# Antibody substitutions against a bacterial (2Fe-2S)-binding protein

On this bacterial (2Fe-2S)-binding protein, the antibody Fv covers a helical stretch and nearby loops, where glutamates and polar side chains lie beside valine and methionine. All structures and effects here come from computation, not experiment.

Target: MFKVKFSNTGDTAEVEEGSEMIDATRDKGWPIAYGCEDGMCGTCIVKVNEGMENLPEMSEQESQTLEVMGMNDGQHRLACQCKVNGDVTIEGM

Starting design: VH: EVQLQESGPGLVKPSQSLSLTCTVTGYSSSPRYALNWLRQLPGNKLEWMGYISFIGIINYNPSLKRRISITRDTSKNQFFLQLNSVTTEDTATYYCARKELTDGVLTDYWGQGTSVTVSS VL: DIQMTQTTSSLSASLGDRVTISCRASQDVSKKVNWYQQKPDGTVKLLIYYASRLQSGVPSRFSGSGSGTDYSLTISNLDQDDIATYFCQQTYNLPYTFGGGTKLEIK

Predicted structure:
């Protein structure tokens, strides 16, 4: 089991390896908005405070979306594009 | 299509501020964009200066952070660059460039560039 | 800062040739590499983004490839209109950085 920590509140979700971040955050009711879920809209942006290495490499689509949002800084991800492969701490925007 | 035009003084004295405007015109502007400022220094050196995104997020090149300001007027579709305390090393051709994302397709529009000389 | 190196500063080729311009990043940039064409009059156009994606309106004789630290731009069937300086750029981390450029001449 891995922990997804929501630094805004300090709450945590426990998930199995490879769990979708979108499912974990929805199950906990954390205030992260989801739209397209395919990385095009940018609605689900989160800051990754710890554990970026435990998330998959960005796809082209996620990367382009973050770039035009001005969030291509190595600290942000689209939660809908993330599978949890280790402990991670995220911050909602 | 989208067109960008840089404008501003071509000559600025050392220690003063350089101010440029990027005016975006044309048909079918995407609401999802990042407006970049860049410059080409002597020796073909292209330098990214910073951007402002469509949601208002601003990032600057750390080499310029204490001197640079990027702002916009969305009602006029204009974007502004201010570079304070200039020296002759700021002599360059300045560009604005608008990166747009529409239906998963990236498009990158550049202005024609404006030459700025910093000299006494 | 991530350095982008184009070791070839100028390149001379004949009409109809195929040329390859190389670019090396100082670290893995995960295919977040753009290629730009700057014409002699100073105008700049994006050719390739995300290492291999062709920008709209760019002829298919332009192509990009690479991964990790090594990237290249290939121009097939060289045309007079291809006389320009070509720059790579990484957009993996801020600040975004450019290569030094490769000037292409047609002999």
């Amino acid at each position: 089991m891995f922990k997804v920590k929501f630094s805004n509140t300090g709450d945590t979700a426990e998930v199995e390896e490879g769990s979708e971040m979108i499912d974990a955050t929805r199950d906990k009711g954390w205030p992260i908005a989801y739209g397209c879920e395919d990385g095009m809209c940018g609605t689900c942006i989160v800051k990754v405070n710890e554990g970026m290495e435990n998330l998959p490499e960005m796809s082209e689509q996620e990367s382009q979306t973050l770039e035009v949002m001005g969030m291509n800084d190595g600290q942000h991800r689209l939660a809908c594009q993330c599978k949890v492969n280790g402990d991670v701490t995220i911050e909602g925007m | 299509e989208v067109q960008l035009q840089e404008s501003g003084p071509g000559l600025v004295k050392p220690s003063q501020s350089l101010s440029l405007t990027c005016t975006v015109t044309g048909y079918s502007s995407s609401p999802r964009y990042a407006l970049n400022w860049l410059r080409q220094l002597p020796g073909n050196k292209l330098e990214w200066m910073g951007y402002i995104s469509f949601i208002g997020i601003i990032n600057y090149n750390p080499s310029l952070k204490r001197r640079i300001s990027i702002t916009r007027d969305t009602s006029k579709n204009q974007f502004f660059l201010q570079l304070n305390s200039v020296t002759t090393e700021d002599t360059a051709t300045y560009y604005c460039a608008r990166k747009e994302l529409t239906d998963g397709v990236l498009t990158d529009y550049w202005g024609q560039g404006t030459s700025v000389t910093v000299s006494s | 800062d991530i350095q982008m190196t184009q070791t070839t500063s100028s390149l001379s080729a004949s009409l109809g040739d195929r040329v390859t311009i190389s670019c090396r990043a100082s670290q893995d940039v995960s295919k977040k590499v753009n290629w730009y064409q700057q014409k002699p009059d100073g105008t700049v156009k994006l050719l390739i983004y995300y290492a291999s994606r062709l920008q709209s309106g760019v002829p298919s004789r332009f192509s990009g490839s690479g991964s990790g630290t090594d990237y290249s731009l290939t121009i097939s069937n060289l045309d007079q209109d291809d006389i320009a300086t070509y720059f790579c750029q990484q957009t993996y981390n801020l600040p975004y950085t450019f290569g030094g450029g490769t000037k292409l001449e047609i002999k």

Numbering runs sequentially along each chain. Every variant is compared with the current lead, initially the starting design.

## Heavy-chain Leu101→Ser

Is predicted binding enhanced by heavy-chain Leu101→Ser?

Result: No, greatly diminished. In CDR-H3, leucine rests against the target's helical Gln64, Thr65 and Val68. With serine, no reliable pose emerges, perhaps because so small a side chain cannot cover that patch.

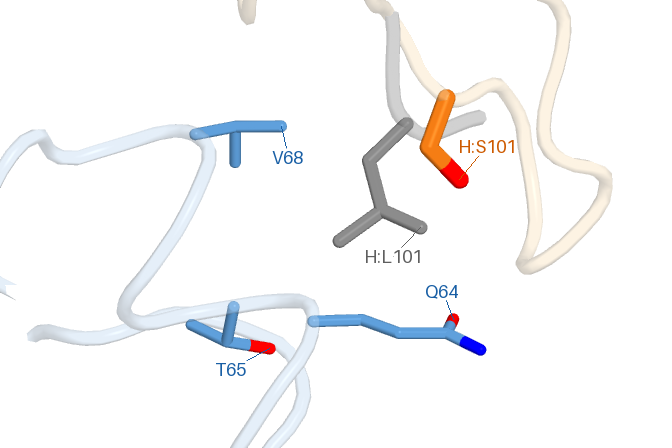
Heavy-chain Leu101→Ser on the earlier pose, with the old side chain gray, the new orange, and target Gln64, Thr65 and Val68 blue. Each close-up shows one of several predicted models, with close polar atoms joined by dashes; a bond that most other predictions lack is treated as absent in the text.

## Light-chain Tyr96→Thr

Is light-chain Tyr96→Thr predicted to be beneficial, detrimental or neutral?

Result: Strongly detrimental. This CDR-L3 tyrosine only grazes target Glu67 and Asn72, yet the variant cannot be placed confidently. Such light contacts do not explain the loss; the ring may support neighbouring loops.

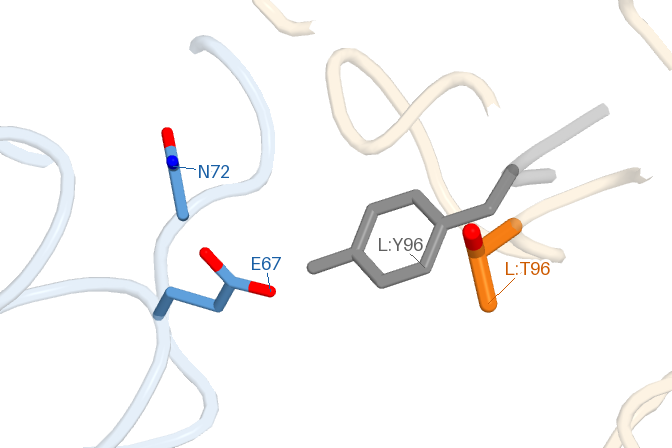
Light-chain Tyr96→Thr near target Glu67 and Asn72.

## Light-chain Lys32→Arg

Should light-chain Lys32→Arg go into the affinity-maturation round?

Result: No; it is predicted to undermine binding. The CDR-L1 lysine hydrogen-bonds to target Ser63. Arginine keeps the charge but leaves the pose uncertain, so its broader tip may fit poorly.

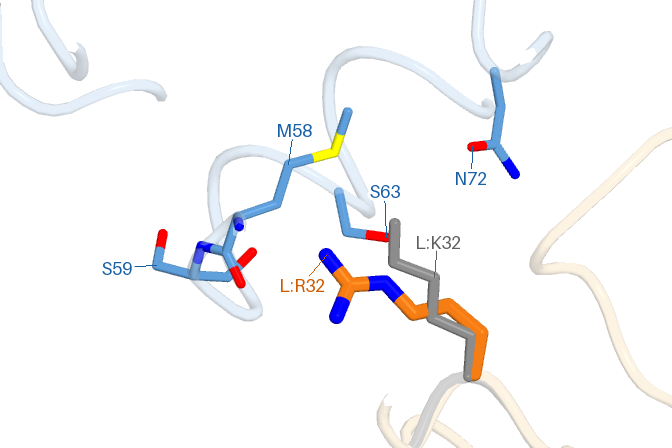
Light-chain Lys32→Arg on the earlier pose, near target Ser63 and Asn72.

## Heavy-chain Leu101→Gln

Does heavy-chain Leu101→Gln enhance modelled binding?

Result: No, it diminishes it. Glutamine is nearer leucine's size than serine is, but again no dependable pose appears. The patch around target Val68 seems to need nonpolar character as well as bulk.

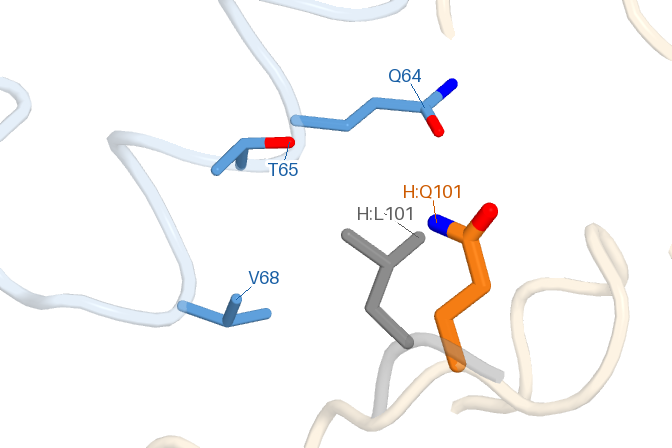
Heavy-chain Leu101→Gln on the earlier pose, beside target Gln64, Thr65 and Val68.

## Heavy-chain Ile55→Phe

Which predicted label fits heavy-chain Ile55→Phe: beneficial, detrimental or neutral?

Result: Strongly detrimental. The CDR-H2 isoleucine leans on target Met69. Phenylalanine is also hydrophobic, but gives no trustworthy pose, suggesting a poor fit for a rigid ring.

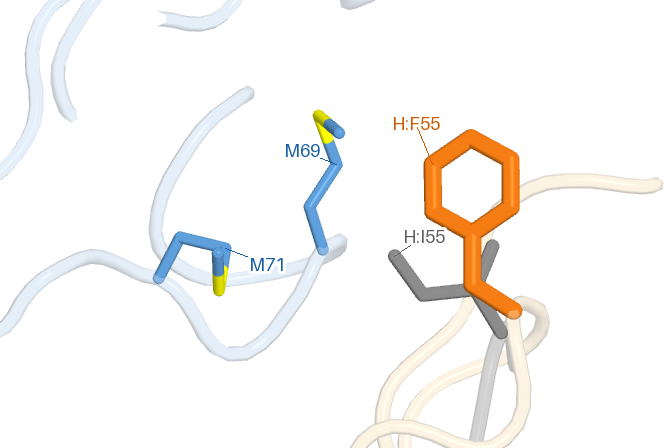
Heavy-chain Ile55→Phe near target Met69 and Met71.

## Light-chain Arg53→Tyr

Does light-chain Arg53→Tyr belong in the maturation round?

Result: Optional; predicted binding seems unaffected, and the lead stays. This CDR-L2 position loses its salt bridge to target Glu60 but still lies against it. Nearby changes may compensate, including a new hydrogen bond from light-chain Tyr50 to the target's Met58 backbone.

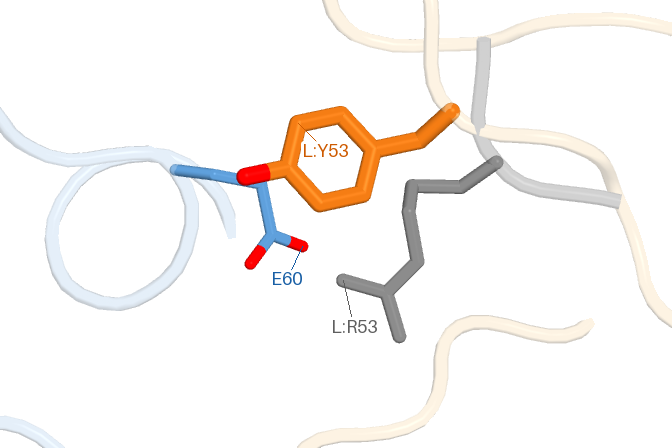
Light-chain Arg53→Tyr beside target Glu60.

## Heavy-chain Tyr51→Thr and light-chain Ser30→Tyr

Is predicted binding enhanced by heavy-chain Tyr51→Thr with light-chain Ser30→Tyr?

Result: Yes, enhanced, and this becomes the current lead. In CDR-H2, threonine gives up tyrosine's packing and backbone hydrogen bond at target Gly70. In CDR-L1, the new tyrosine rests against target Glu57, where serine made a hydrogen bond. Added ring contact may help, but neither substitution is tested alone.

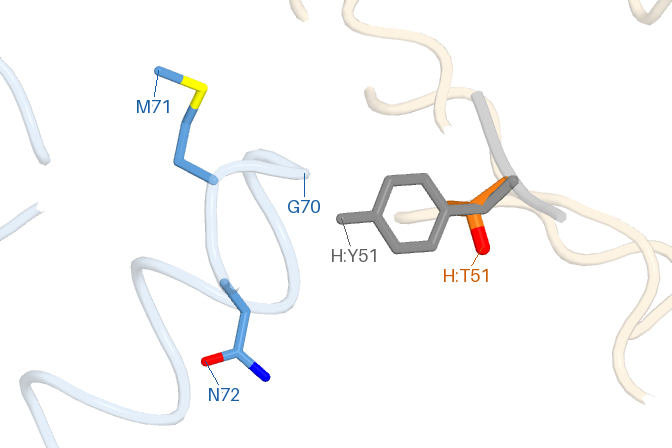
Heavy-chain Tyr51→Thr near target Gly70, Met71 and Asn72.

## Heavy-chain Phe54→Leu and Ile57→Gly

Are heavy-chain Phe54→Leu and Ile57→Gly together expected to be beneficial, detrimental or neutral?

Result: Detrimental. Leucine loses phenylalanine's hold on target Val68 and Met69, while glycine retains only a trace of isoleucine's contact with Gly70 and none with Met71. Heavy-chain Ile55 also leaves Met69. Thinner hydrophobic cover from CDR-H2 is the likely cost.

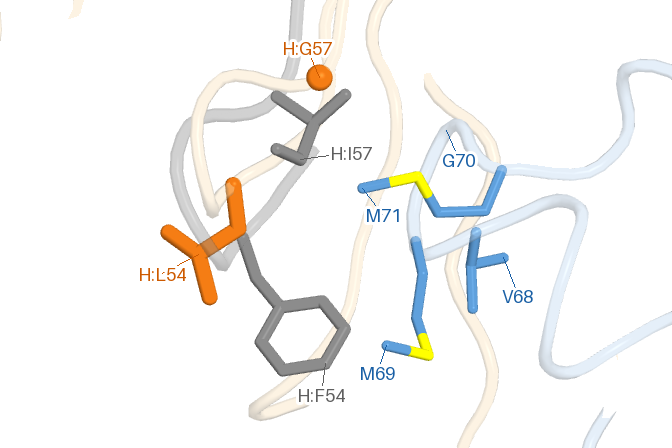
Heavy-chain Phe54→Leu and Ile57→Gly along target Val68 to Met71.

## Heavy-chain Ser53→Trp and Leu101→Tyr

Should heavy-chain Ser53→Trp with Leu101→Tyr enter the maturation round?

Result: No; predicted binding suffers badly. The CDR-H2 serine nestles against target Met69 and hydrogen-bonds to its backbone, while leucine covers the helix. With both rings, no reliable pose remains. Either could be crowding the interface.

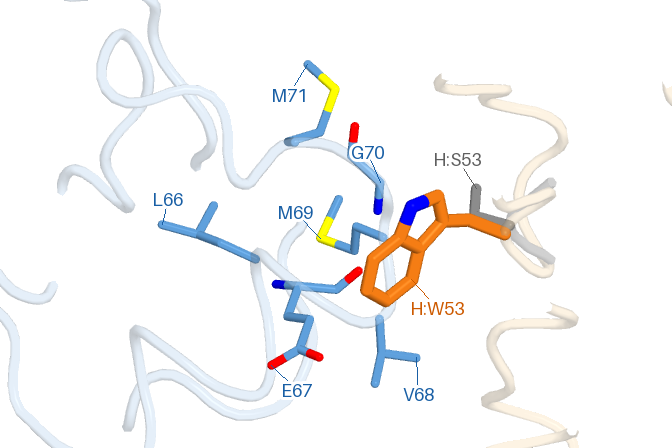
Heavy-chain Ser53→Trp on the earlier pose, near target Val68, Met69 and Gly70.

## Heavy-chain Asp103→Leu and light-chain Asn93→Gly

Do heavy-chain Asp103→Leu and light-chain Asn93→Gly enhance computed binding?

Result: No, it is essentially unaltered, and the lead stays. In CDR-H3, leucine settles against target Met40, which aspartate only brushed. In CDR-L3, glycine loses asparagine's faint contact with target Asp73 and Gly74. The effects may be small or may cancel.

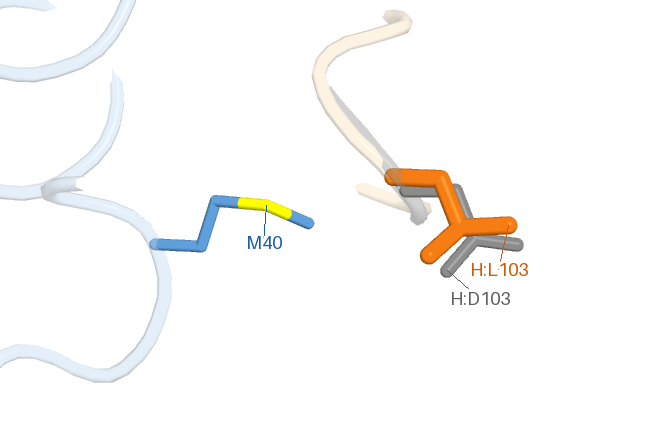
Heavy-chain Asp103→Leu beside target Met40.

## Heavy-chain Arg32→Leu and Asp103→Tyr

What is the prediction for heavy-chain Arg32→Leu with Asp103→Tyr: beneficial, detrimental or neutral?

Result: Beneficial, and both join the lead. The CDR-H1 arginine lay against target Cys41 and hydrogen-bonded to its backbone; leucine merely skims Met40, Cys41 and Val68. Tyrosine, like aspartate, hardly reaches Met40. These contacts do not explain the gain, though shedding charges near a nonpolar patch might.

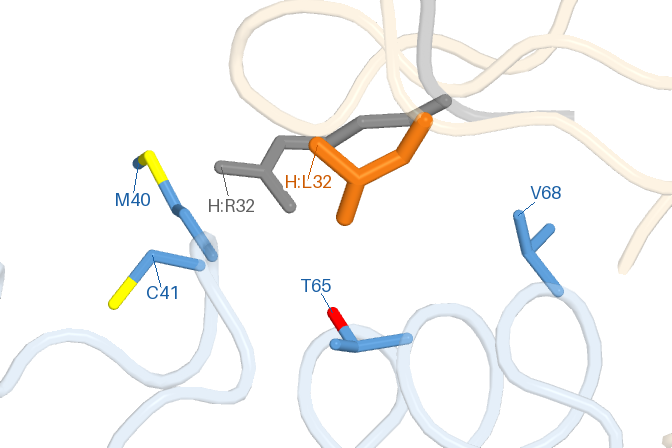
Heavy-chain Arg32→Leu near target Met40, Cys41 and Val68.

## Heavy-chain Leu101→Ser and light-chain Arg53→Tyr

Does heavy-chain Leu101→Ser with light-chain Arg53→Tyr merit a place in the maturation round?

Result: No; it is predicted to undermine binding severely. Serine keeps target Val68 but loses Gln64 and Thr65, and tyrosine touches Glu60 without a salt bridge. Light-chain Lys32 and Thr91 also lose their bonds to target Glu67. The earlier single substitutions point to serine as the main cause.

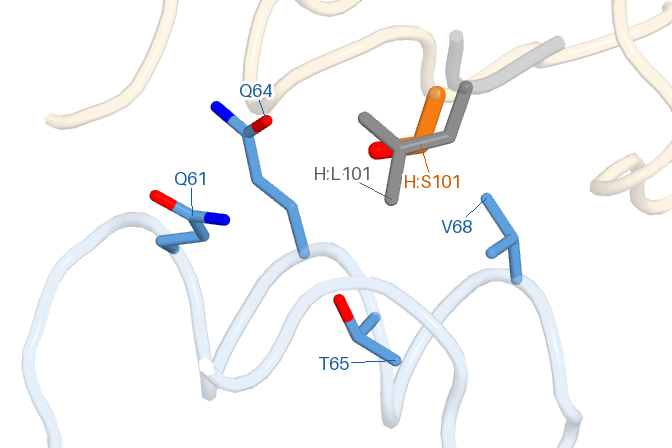
Heavy-chain Leu101→Ser beside target Gln64, Thr65 and Val68.

## Heavy-chain Ile57→Met

Is modelled binding enhanced by heavy-chain Ile57→Met?

Result: Yes, enhanced, and methionine joins the lead. Both side chains lie against target Gly70 and Met71, so no new partner accounts for the gain. The longer, more flexible methionine may follow this loop more closely.

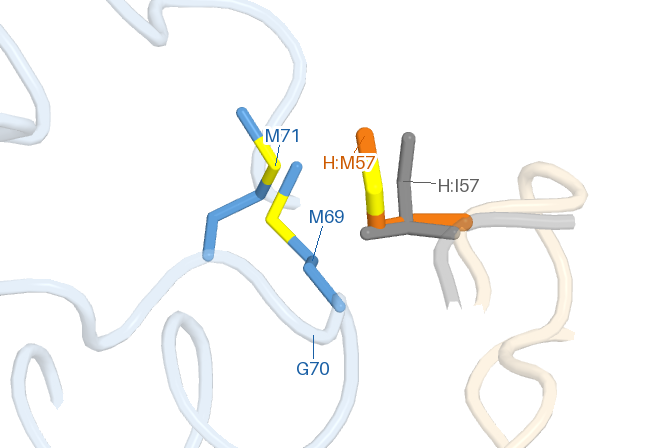
Heavy-chain Ile57→Met beside target Gly70 and Met71.

## Heavy-chain Leu101→Ser and light-chain Lys32→Tyr

Is heavy-chain Leu101→Ser with light-chain Lys32→Tyr predicted to be beneficial, detrimental or neutral?

Result: Strongly detrimental. In the current lead, lysine hydrogen-bonds to target Gln64 and the Ser63 backbone and forms a salt bridge with Glu67. Replacing both it and the helix-covering leucine leaves the pose unresolved. Serine was damaging alone, so tyrosine's share is unclear.

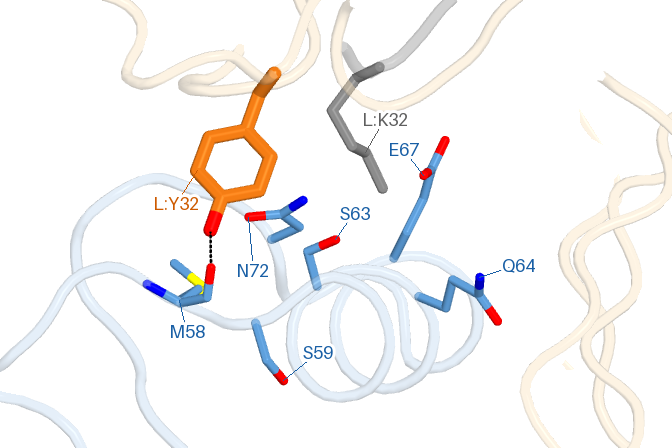
Light-chain Lys32→Tyr near target Ser63, Gln64 and Glu67.

## Heavy-chain Ser29→Pro and light-chain Lys32→Tyr

Should heavy-chain Ser29→Pro with light-chain Lys32→Tyr go into the maturation round?

Result: No; predicted binding falls sharply. Tyrosine trades lysine's polar bonds for contact with target Met58, Asn72, Asp73 and Gly74. The pose shifts, and heavy-chain Ser53 and Phe54 lose target Met69 and Val68 respectively. Losing lysine is a plausible cause, although proline, which like serine makes no lasting target contact, could distort CDR-H1.

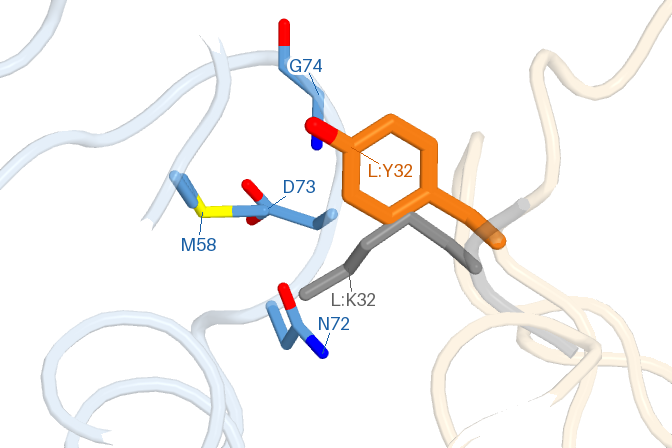
Light-chain Lys32→Tyr near target Met58 and Asn72 to Gly74, with the old binder laid onto the new pose.

## Heavy-chain Ala34→Gly and Thr102→Asp

Do heavy-chain Ala34→Gly and Thr102→Asp enhance predicted binding?

Result: No, they diminish it. In CDR-H1, glycine exchanges alanine's packing against target Val68 for a backbone hydrogen bond. Position 102 in CDR-H3 makes no persistent contact either way. Heavy-chain Ser53 and Phe54 again lose Met69 and Val68, which may outweigh the new contacts.

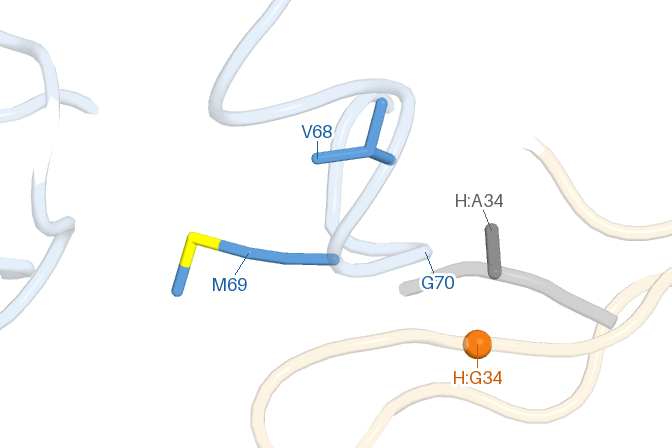
Heavy-chain Ala34→Gly near target Val68, Met69 and Gly70, with the old binder laid onto the new pose.

## The resulting design

The best design carries heavy-chain Arg32→Leu, Tyr51→Thr, Ile57→Met and Asp103→Tyr, plus light-chain Ser30→Tyr. Its predicted binding is far better than the starting design's, and its interface is modelled with moderate confidence.

Final design: VH: EVQLQESGPGLVKPSQSLSLTCTVTGYSSSPLYALNWLRQLPGNKLEWMGTISFIGMINYNPSLKRRISITRDTSKNQFFLQLNSVTTEDTATYYCARKELTYGVLTDYWGQGTSVTVSS VL: DIQMTQTTSSLSASLGDRVTISCRASQDVYKKVNWYQQKPDGTVKLLIYYASRLQSGVPSRFSGSGSGTDYSLTISNLDQDDIATYFCQQTYNLPYTFGGGTKLEIK

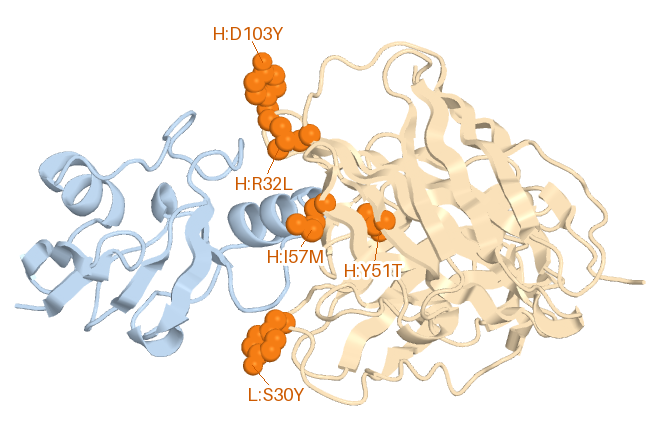
The final complex, with the target pale blue, the binder pale orange and the substituted side chains as orange spheres.

## What does this target want?

The predictions favor close hydrophobic cover of the target's helix and the following loop. In the heavy chain, that means leucine at 101 over target Gln64, Thr65 and Val68, with Ala34, Phe54 and Ile55 around Val68 and Met69, and flexible methionine at 57 against Gly70 and Met71. Small, polar heavy-chain Ser53 and Asn59 bond to the backbone there.

The light chain supplies the polar complement. The predictions favor lysine at 32 for target Ser63, Gln64 and Glu67, and tyrosine at 96, which now hydrogen-bonds to target Asn72 alongside light-chain Thr91. The salt bridge to target Glu60 appears dispensable.

They disfavor polar replacements at heavy-chain 101, phenylalanine at heavy-chain 55, arginine at light-chain 32 and threonine at light-chain 96. Paired substitutions also caution against trimming CDR-H2's hydrophobic side chains or putting rings at heavy-chain 53 and 101 or light-chain 32.